# Substitutions in a nanobody against a CENP-V/GFA protein

A phenylalanine on a strand, in the company of several histidines and a nearby loop, marks this site on the CENP-V/GFA domain-containing protein of Tetrapyrgos nigripes.

Target sequence: MTDSEIRKGSCLCGENTFTIKGDPSIYVICHCVNCQKVTGSAFMSNGLFKEEDVDLTGCKRFTVYADSANKSGRTVHRHFCSVCGSNLDIHPDPNYVKGVVSIPMALIEGFQDWTPNNEFCEETKCPFVKELVTKPAEASTYTTFLQGKNL

Starting nanobody (VHH): EVQLVESGGGLVQPGGSLRLSCAASGFTVSTYGMAWFRQAPGKEREGVSGIVIKEGRTYYADSVKGRFTISSDNAKNTVYLQMNSLRPEDTAVYYCARSRYGKLSDNWPLGFYYWGKGTLVTVSS

Predicted starting complex, target first:
Amino acid sequence: MTDSEIRKGSCLCGENTFTIKGDPSIYVICHCVNCQKVTGSAFMSNGLFKEEDVDLTGCKRFTVYADSANKSGRTVHRHFCSVCGSNLDIHPDPNYVKGVVSIPMALIEGFQDWTPNNEFCEETKCPFVKELVTKPAEASTYTTFLQGKNL
Amino acid sequence: EVQLVESGGGLVQPGGSLRLSCAASGFTVSTYGMAWFRQAPGKEREGVSGIVIKEGRTYYADSVKGRFTISSDNAKNTVYLQMNSLRPEDTAVYYCARSRYGKLSDNWPLGFYYWGKGTLVTVSS
């Protein structure tokens, strides 16, 4: 085994810093309306990491939004910088999936080295957005990693 | 692996005192935001007190200010909740919690994802 690379990440203003180890398990593009609203963009671009591979102890100024406005009744905890408004990590509902955190890829130094491999919620995809995922991950990888027991 | 073990709960008369302990393992308590929560029967879990050990900052719900004190013993990797002037409405299961962050959120008490099993406190005659 080789050691995984450690990368730094921060919000726009630098009040919140973090480190990640290794590659995202899944690099997802999500077109759902909530992700569009939260990012102020046509889609969300986030990496899914194991909790143990992300060290958030350097985050100093953050606010949590408990987002339960979805059809499943599940609550997603969205974190963002209290100073600059940058989106930080997203913690899924622990009753649904454990041990996973979602990180906006653009916060990570060198994120350009990775290519998205999953795409969600294409029914709300903006028409001007062209092909974003050309080498999708195997469906079993996505289903296994994100599927909570009893999905 | 992260573990939080609460102790010190029990039956106490109104006006009495208890001291709860939260023994932590798998991490260092001074690295993370730590907190106490409680849940009374039929009610939602609520934040009671929080601490950022490295900064010496403490936080309290309005309902417990002046009566409860949160503290830590870093050598024992343990967080405490001293509860004085207890009232029947303080009856609840008390949970120790750790954040994922080195501090508490600006809208405390949100942001806690690691929980102990809880210790029951009953305040009754």

All structures here are computed, and every verdict on binding is a prediction from a modeled interface score, with nothing measured. Numbering is sequential along each chain and follows no antibody scheme.

The nanobody meets the target's Phe62 and its surroundings mainly through its third binding loop, CDR3, which holds every substituted position from 100 to 114. Each candidate is made from the template, the best design so far, and all substitutions are in the binder.

## Tyr101 to Ser, Leu110 to Phe, Tyr114 to Arg

The binder's Tyr101 lies against the target's Leu56, Cys59, Phe62 and His79 and hydrogen-bonds to Asp89. Leu110 touches target Val64, and Tyr114 hydrogen-bonds to target Glu51. How do serine, phenylalanine and arginine fare in their places?

The candidate is predicted to bind worse. Ser101 hydrogen-bonds to the target's Cys59 backbone but loses Leu56, His79 and Asp89. Phe110 keeps target Val64, and Arg114 forms a salt bridge with target Glu51. The binder's Arg100 picks up some of the missing ring's contacts, perhaps an incomplete replacement.

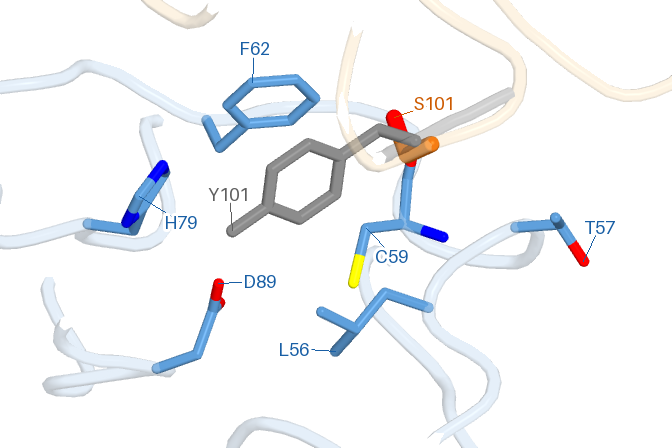
Tyr101 to Ser, with the old side chain gray, the new one orange, and target residues including Leu56, Phe62 and His79 blue. Only one of the repeated predictions is pictured each time, with dashes for its possible hydrogen bonds; some don't hold up in repeat predictions, and the text doesn't count them.

## Tyr101 to Phe, Lys103 to Phe

Tyr101 hydrogen-bonds to target Asp89, while Lys103 rests on target Lys60. What if both become phenylalanine?

By the score this is far inferior, and no reliable pose emerges. Either the lost hydroxyl or the new bulk at 103 could be responsible.

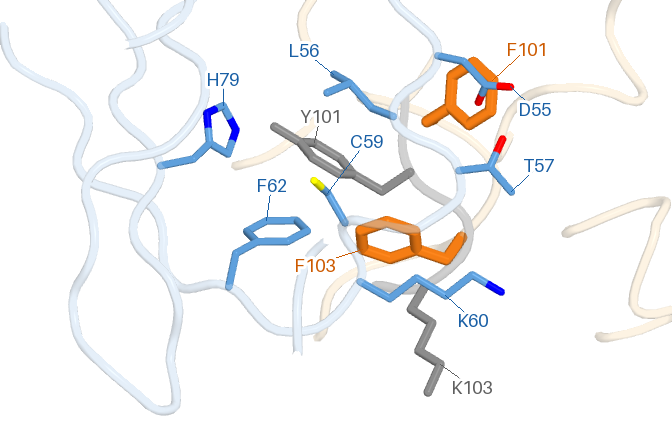
Tyr101 to Phe and Lys103 to Phe, near target Leu56, Lys60 and Phe62.

## Tyr101 to Arg, Gly111 to Gln

Tyr101 has largely nonpolar partners, and Gly111 only grazes target Val64. Can arginine and glutamine serve here?

Predicted binding is far worse, with no dependable placement. A charged side chain may be poorly suited to the target's Leu56 and Phe62.

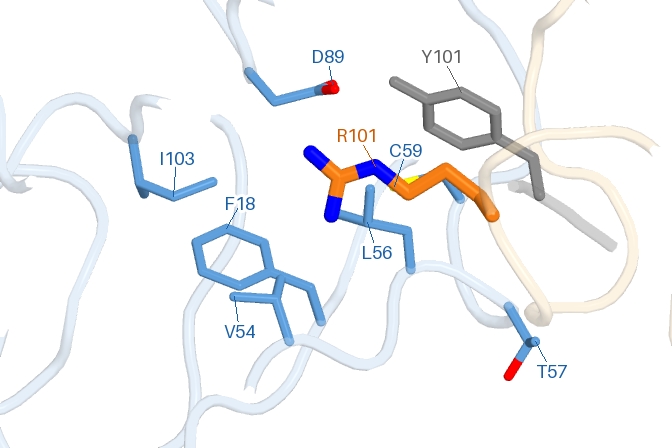
Tyr101 to Arg, overlaid on the template's pose near target Leu56, Cys59 and Asp89.

## Tyr32 to Trp, Tyr101 to Arg, Gly102 to Ser

Tyr32, in CDR1, leans on target Thr57. Tyr101 contacts the target loop spanning Leu56 to Cys59, which Gly102 brushes. What do tryptophan, arginine and serine do there?

They leave the candidate far inferior by the score and its pose uncertain. Arg101 is again a suspect, though the other two substitutions might crowd the loop.

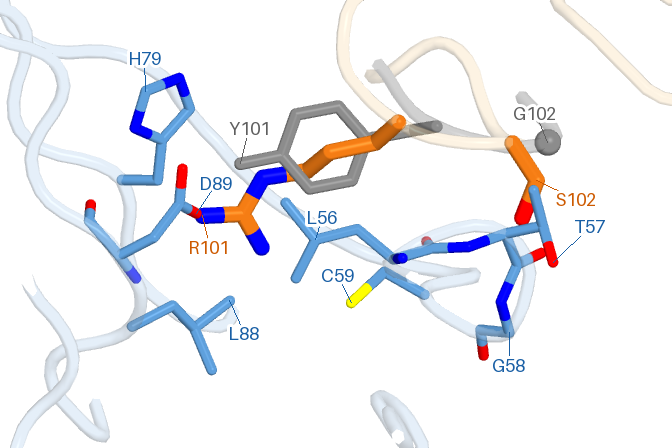
Tyr101 to Arg and Gly102 to Ser, overlaid on the template's pose near target Leu56, Thr57 and Cys59.

## Arg100 to Leu, Tyr101 to Val, Leu110 to Trp

Arg100 forms a salt bridge with target Glu51, Tyr101 meets target Phe62, and Leu110 touches target Val64. How does a hydrophobic trio of leucine, valine and tryptophan compare?

It is predicted to bind far worse, and its contacts cannot be trusted. Leucine cannot keep the salt bridge, and valine may be a poor match for a space that holds a flat ring.

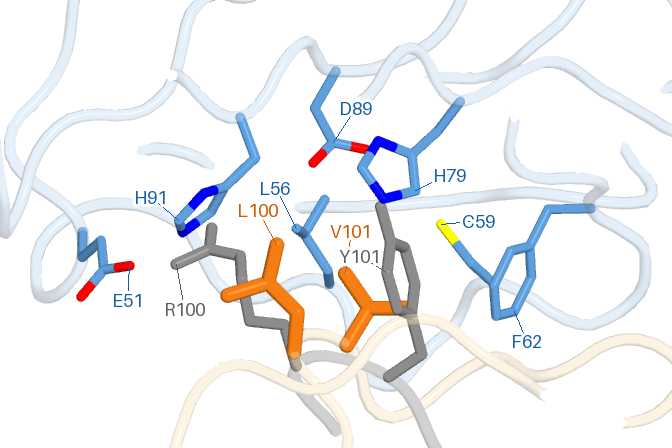
Tyr101 to Val and Arg100 to Leu, overlaid on the template's pose near target Glu51 and Phe62.

## Tyr101 to Leu, Ser105 to Ala, Asn107 to Ser

Tyr101 and Ser105 both touch target Phe62, and Asn107 hydrogen-bonds to the backbone of target Val64. What follows from trimming them to leucine, alanine and serine?

The result is far inferior by the score, without a settled pose. The smaller side chains may loosen the hold on this strand at several points.

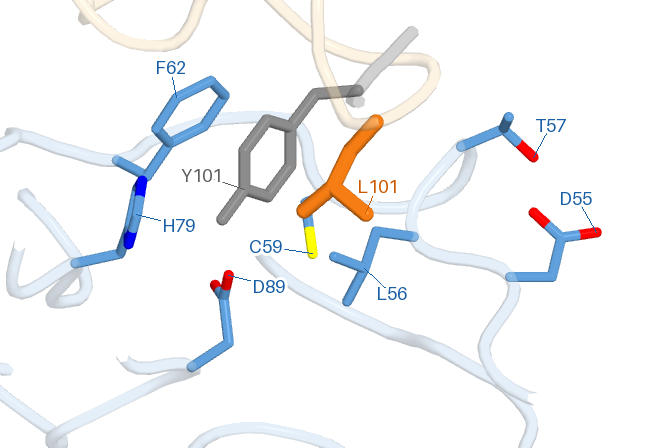
Tyr101 to Leu, overlaid on the template's pose near target Leu56, Phe62 and His79.

## Tyr32 to Phe, Gly102 to Trp, Asp106 to Glu

Tyr32 and Gly102 sit by target Thr57. Asp106 makes a salt bridge to target Arg61 and hydrogen-bonds to target Ser82, while its backbone pairs with that of target Phe62. How are phenylalanine, tryptophan and glutamate received?

The candidate is predicted to bind far worse and cannot be placed reliably. Tryptophan may not fit the glycine's space, and glutamate's extra carbon could misalign the polar contacts.

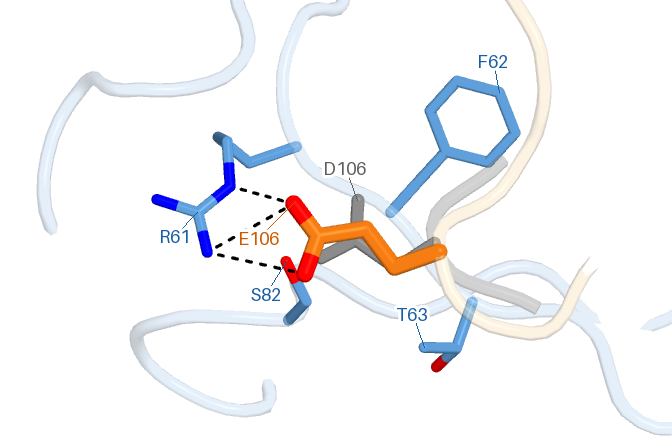
Asp106 to Glu, with target Arg61, Phe62, Thr63 and Ser82.

## Arg100 to Lys, Leu110 to Glu, Tyr113 to Glu

Arg100 pairs with target Glu51, Leu110 touches target Val64, and Tyr113 lies against the target's His77, His79 and His91. What happens with a lysine and two glutamates?

The score is about level, so the template stays. The pose shifts: Lys100 just brushes target His77, Glu110 keeps target Val64, and Glu113 has no steady partner. In CDR2, the binder's Lys54 gains a salt bridge to target Asp55, and the binder's Glu55 and Arg57 reach target Thr57. These gains may offset the losses.

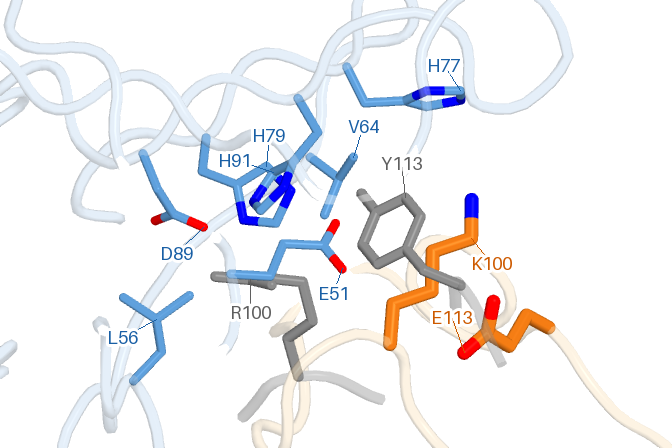
Arg100 to Lys and Tyr113 to Glu, near target Glu51, His77, His79 and His91.

## Tyr32 to Ile, Tyr101 to Leu

Tyr32 rests on target Thr57, and Tyr101 on target Leu56 and Phe62. Can isoleucine and leucine stand in for the rings?

This pair is far inferior by the score and yields no trustworthy pose. With Leu101 appearing again, hydrophobicity alone seems insufficient there, though it is never tested by itself.

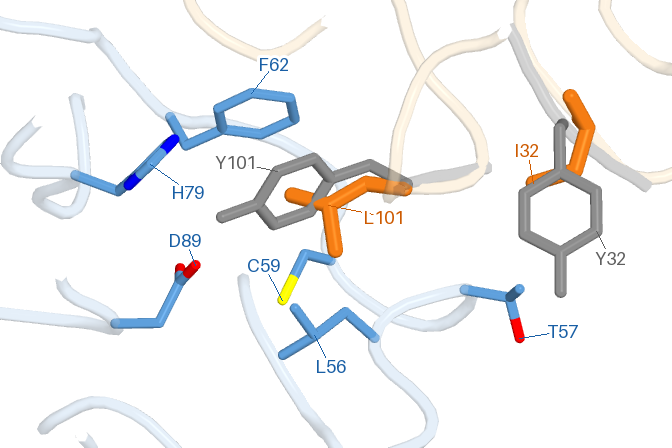
Tyr101 to Leu and Tyr32 to Ile, overlaid on the template's pose near target Thr57 and Phe62.

## Lys54 to Ser, Tyr101 to Phe, Lys103 to Ser

The binder's Lys54 has no steady contact, Tyr101 hydrogen-bonds to target Asp89, and Lys103 touches target Lys60. What if both lysines become serine and the tyrosine becomes phenylalanine?

The candidate is predicted to bind better and becomes the template, carrying all three substitutions forward. Phe101 keeps the ring's contacts without the hydrogen bond. Ser103 touches target Lys60, Ser54 grazes it, and Gly102 gains a backbone hydrogen bond with target Cys59.

Removing positive charge near target Lys60 may help. Since Phe101 is tolerated here, the earlier double phenylalanine probably suffers from the ring at 103.

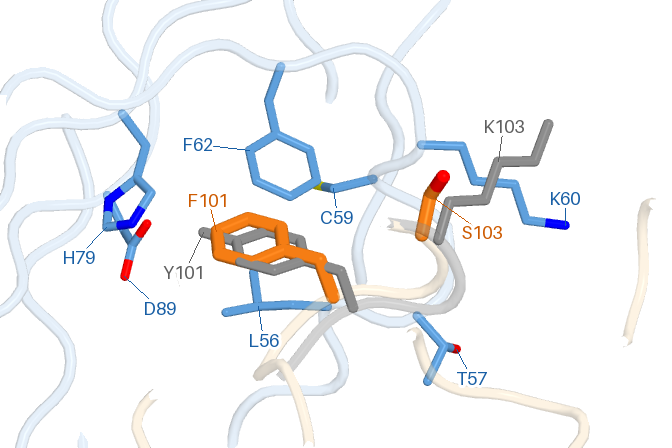
Tyr101 to Phe and Lys103 to Ser, near target Cys59, Lys60, Phe62 and Asp89.

## Ser105 to Lys, Asn107 to Ile

Ser105 sits against target Phe62, while Asn107 touches the target's Thr63 and bonds to its Val64 backbone. How do lysine and isoleucine suit this strand?

By the score they are far inferior, and the pose is unresolved. Lysine may crowd the strand, and isoleucine's side chain cannot hydrogen-bond.

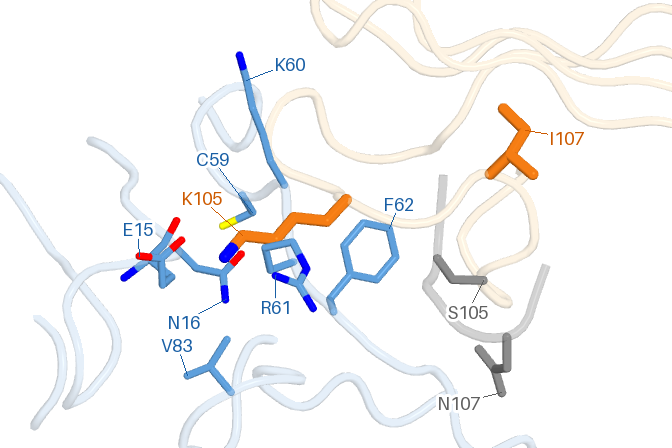
Asn107 to Ile and Ser105 to Lys, overlaid on the template's pose near target Lys60, Arg61 and Phe62.

## Tyr32 to Gln, Phe112 to Leu

Tyr32 leans on target Thr57, and Phe112 has no lasting target contact. What comes of glutamine and leucine here?

The candidate is superior by the score, and both substitutions enter the template. Gln32 still touches target Thr57, and Leu112 still lacks a partner. Elsewhere, Arg100 bonds to the backbone of target Val54 and leaves target His91, while Gly102 gains a backbone bond with target Leu56. The substituted residues' own contacts do not explain the gain, so CDR3 may be settling differently.

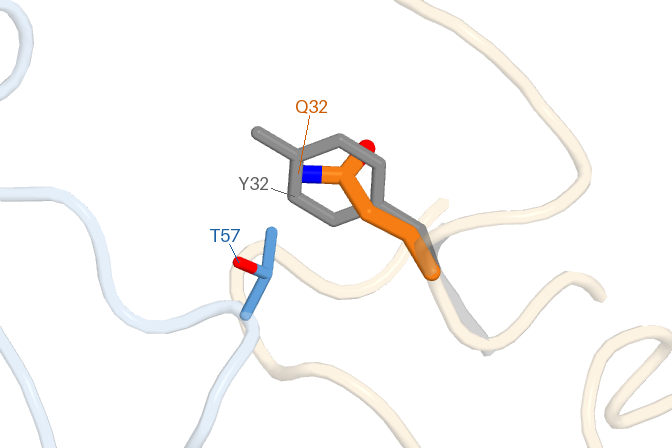
Tyr32 to Gln, beside target Thr57.

## Phe101 to Ile, Tyr113 to Val

Phe101 nestles among the target's Leu56, Cys59, Phe62 and His79, and Tyr113 covers the target's histidines. Can branched isoleucine and valine take over?

Predicted binding is far worse, with no reliable arrangement. An earlier candidate loses Tyr113 at little net cost, which points tentatively to the ring at 101.

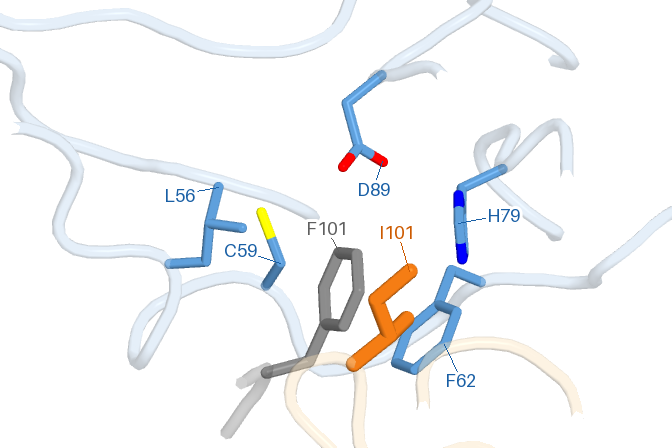
Phe101 to Ile, overlaid on the template's pose near target Leu56, Phe62 and His79.

## Gln32 to Tyr, Phe101 to Arg

Gln32 touches target Thr57, and Phe101 meets target Leu56 and Phe62. What if tyrosine returns at 32 alongside arginine at 101?

The candidate is far inferior by the score and has no dependable pose. Tyr32 is compatible with earlier templates, so arginine is the likelier cause.

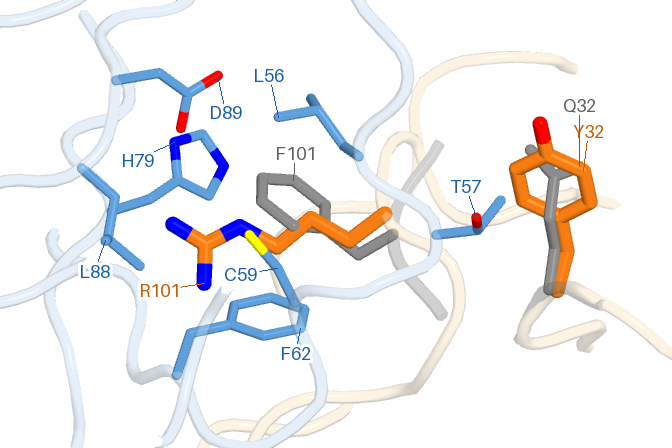
Phe101 to Arg and Gln32 to Tyr, overlaid on the template's pose near target Thr57 and Phe62.

## Gly102 to Ala, Asn107 to Leu, Tyr114 to Pro

Gly102 now pairs with the target backbone at Leu56, Thr57 and Cys59. Asn107 bonds to target Val64, and Tyr114 to target Glu51 and His91. How do alanine, leucine and proline compare?

This version is predicted to bind far worse, its placement uncertain. Leucine and proline lack polar side chains, and alanine or proline could distort CDR3.

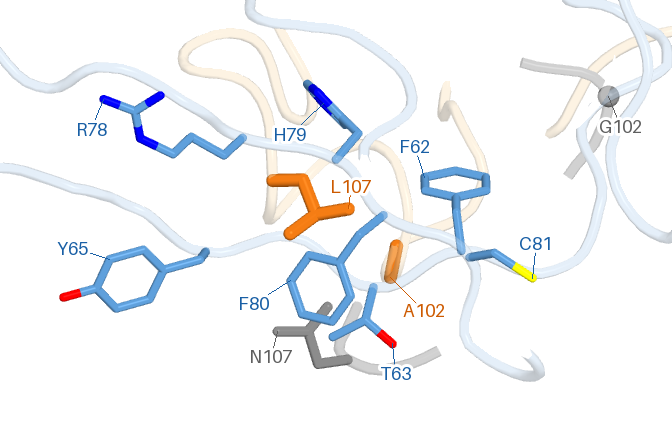
Gly102 to Ala and Asn107 to Leu, overlaid on the template's pose near target Phe62, Thr63 and His79.

## Asn107 to Leu, Tyr113 to Asp, Tyr114 to Arg

Asn107 holds the target's Val64 backbone, Tyr113 bonds to target His79, and Tyr114 to target Glu51. What do leucine, aspartate and arginine offer?

They prove far inferior by the score, and no clear pose forms. Other candidates keep a pose with Arg114 or an acid at 113, so losing Asn107 may matter most.

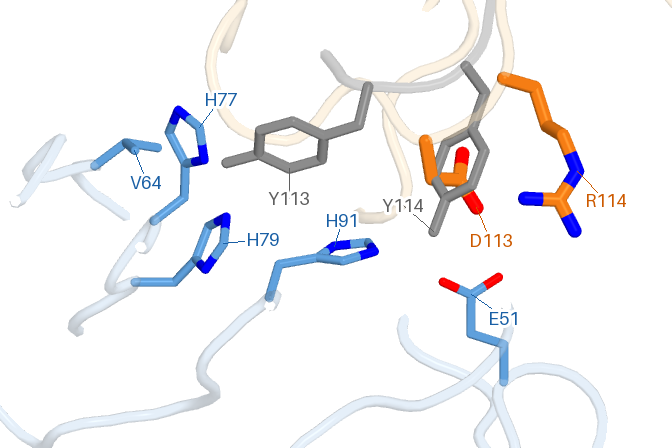
Tyr113 to Asp and Tyr114 to Arg, overlaid on the template's pose near target Glu51, His79 and His91.

## Ser105 to Ala, Asp106 to Gln, Asn107 to Trp

These consecutive binder residues follow the target from Arg61 to Val64. What happens when they become alanine, glutamine and tryptophan?

The candidate is predicted to bind far worse, with no contacts that can be read reliably. Glutamine lacks the charge to pair with target Arg61, and tryptophan may be too bulky.

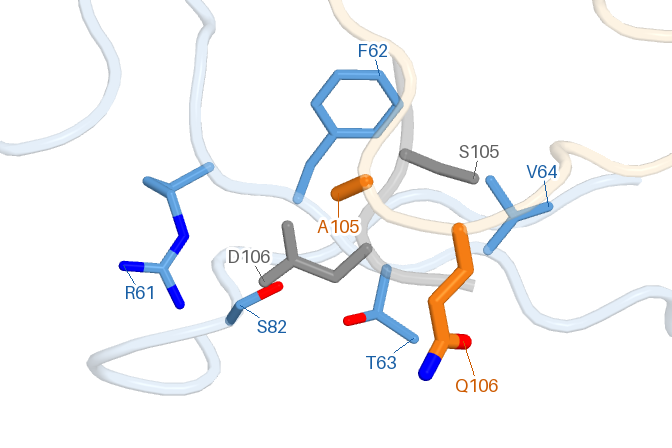
Asp106 to Gln and Ser105 to Ala, overlaid on the template's pose near target Arg61, Phe62 and Ser82.

## Ser105 to Val, Tyr114 to Gln

Ser105 touches target Phe62, and Tyr114 bonds to target Glu51 and His91. Can valine and glutamine fill those roles?

By the score the pair is far inferior, and its pose is undetermined. Valine's branch may crowd the strand, or glutamine may miss the tyrosine's partners.

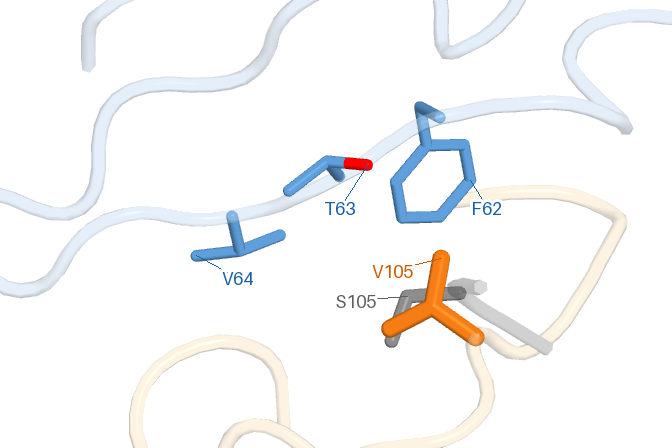
Ser105 to Val, with target Phe62, Thr63 and Val64.

## The resulting design and what the target wants

The best design is the template completed by Tyr32 to Gln and Phe112 to Leu, which also carries Lys54 to Ser, Tyr101 to Phe and Lys103 to Ser. It is predicted to bind far better than the starting nanobody, with moderate confidence in the modeled interface.

Final sequence: EVQLVESGGGLVQPGGSLRLSCAASGFTVSTQGMAWFRQAPGKEREGVSGIVISEGRTYYADSVKGRFTISSDNAKNTVYLQMNSLRPEDTAVYYCARSRFGSLSDNWPLGLYYWGKGTLVTVSS

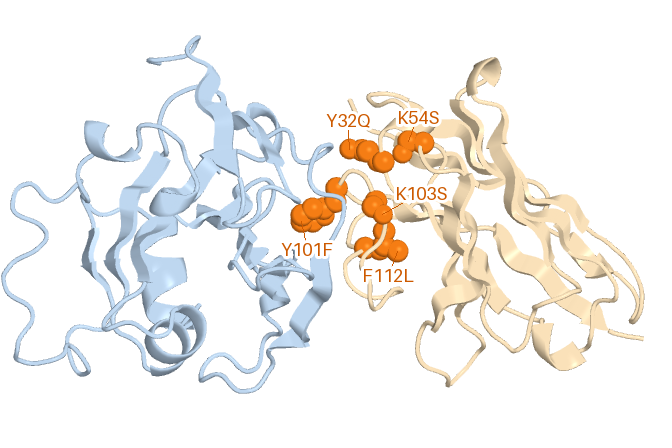
The final complex, with the target pale blue, the binder pale orange, and side chains that differ from the start as orange spheres.

No substitution is tested alone, so each preference is an inference. The predictions favor an aromatic ring at binder position 101, set against the target's Leu56, Cys59, Phe62 and His79, with the hydroxyl optional. They favor glycine at 102 for backbone pairing with the target loop, and small neutral residues at 54 and 103 near target Lys60. Along the strand, they favor a compact Ser105, Asp106 facing target Arg61 and Ser82, and Asn107 bonding to the target backbone. Gln32 and Leu112 are favored as a pair, for unclear reasons.

The binder's Arg100, Leu110, Tyr113 and Tyr114 cover the target's Glu51, Val64 and histidines, although the first three can change together at little predicted cost when the pose shifts. The predictions argue against arginine, serine or aliphatic residues at 101, bulk at 102 or 103, and disturbing the binder's run from Ser105 to Asn107.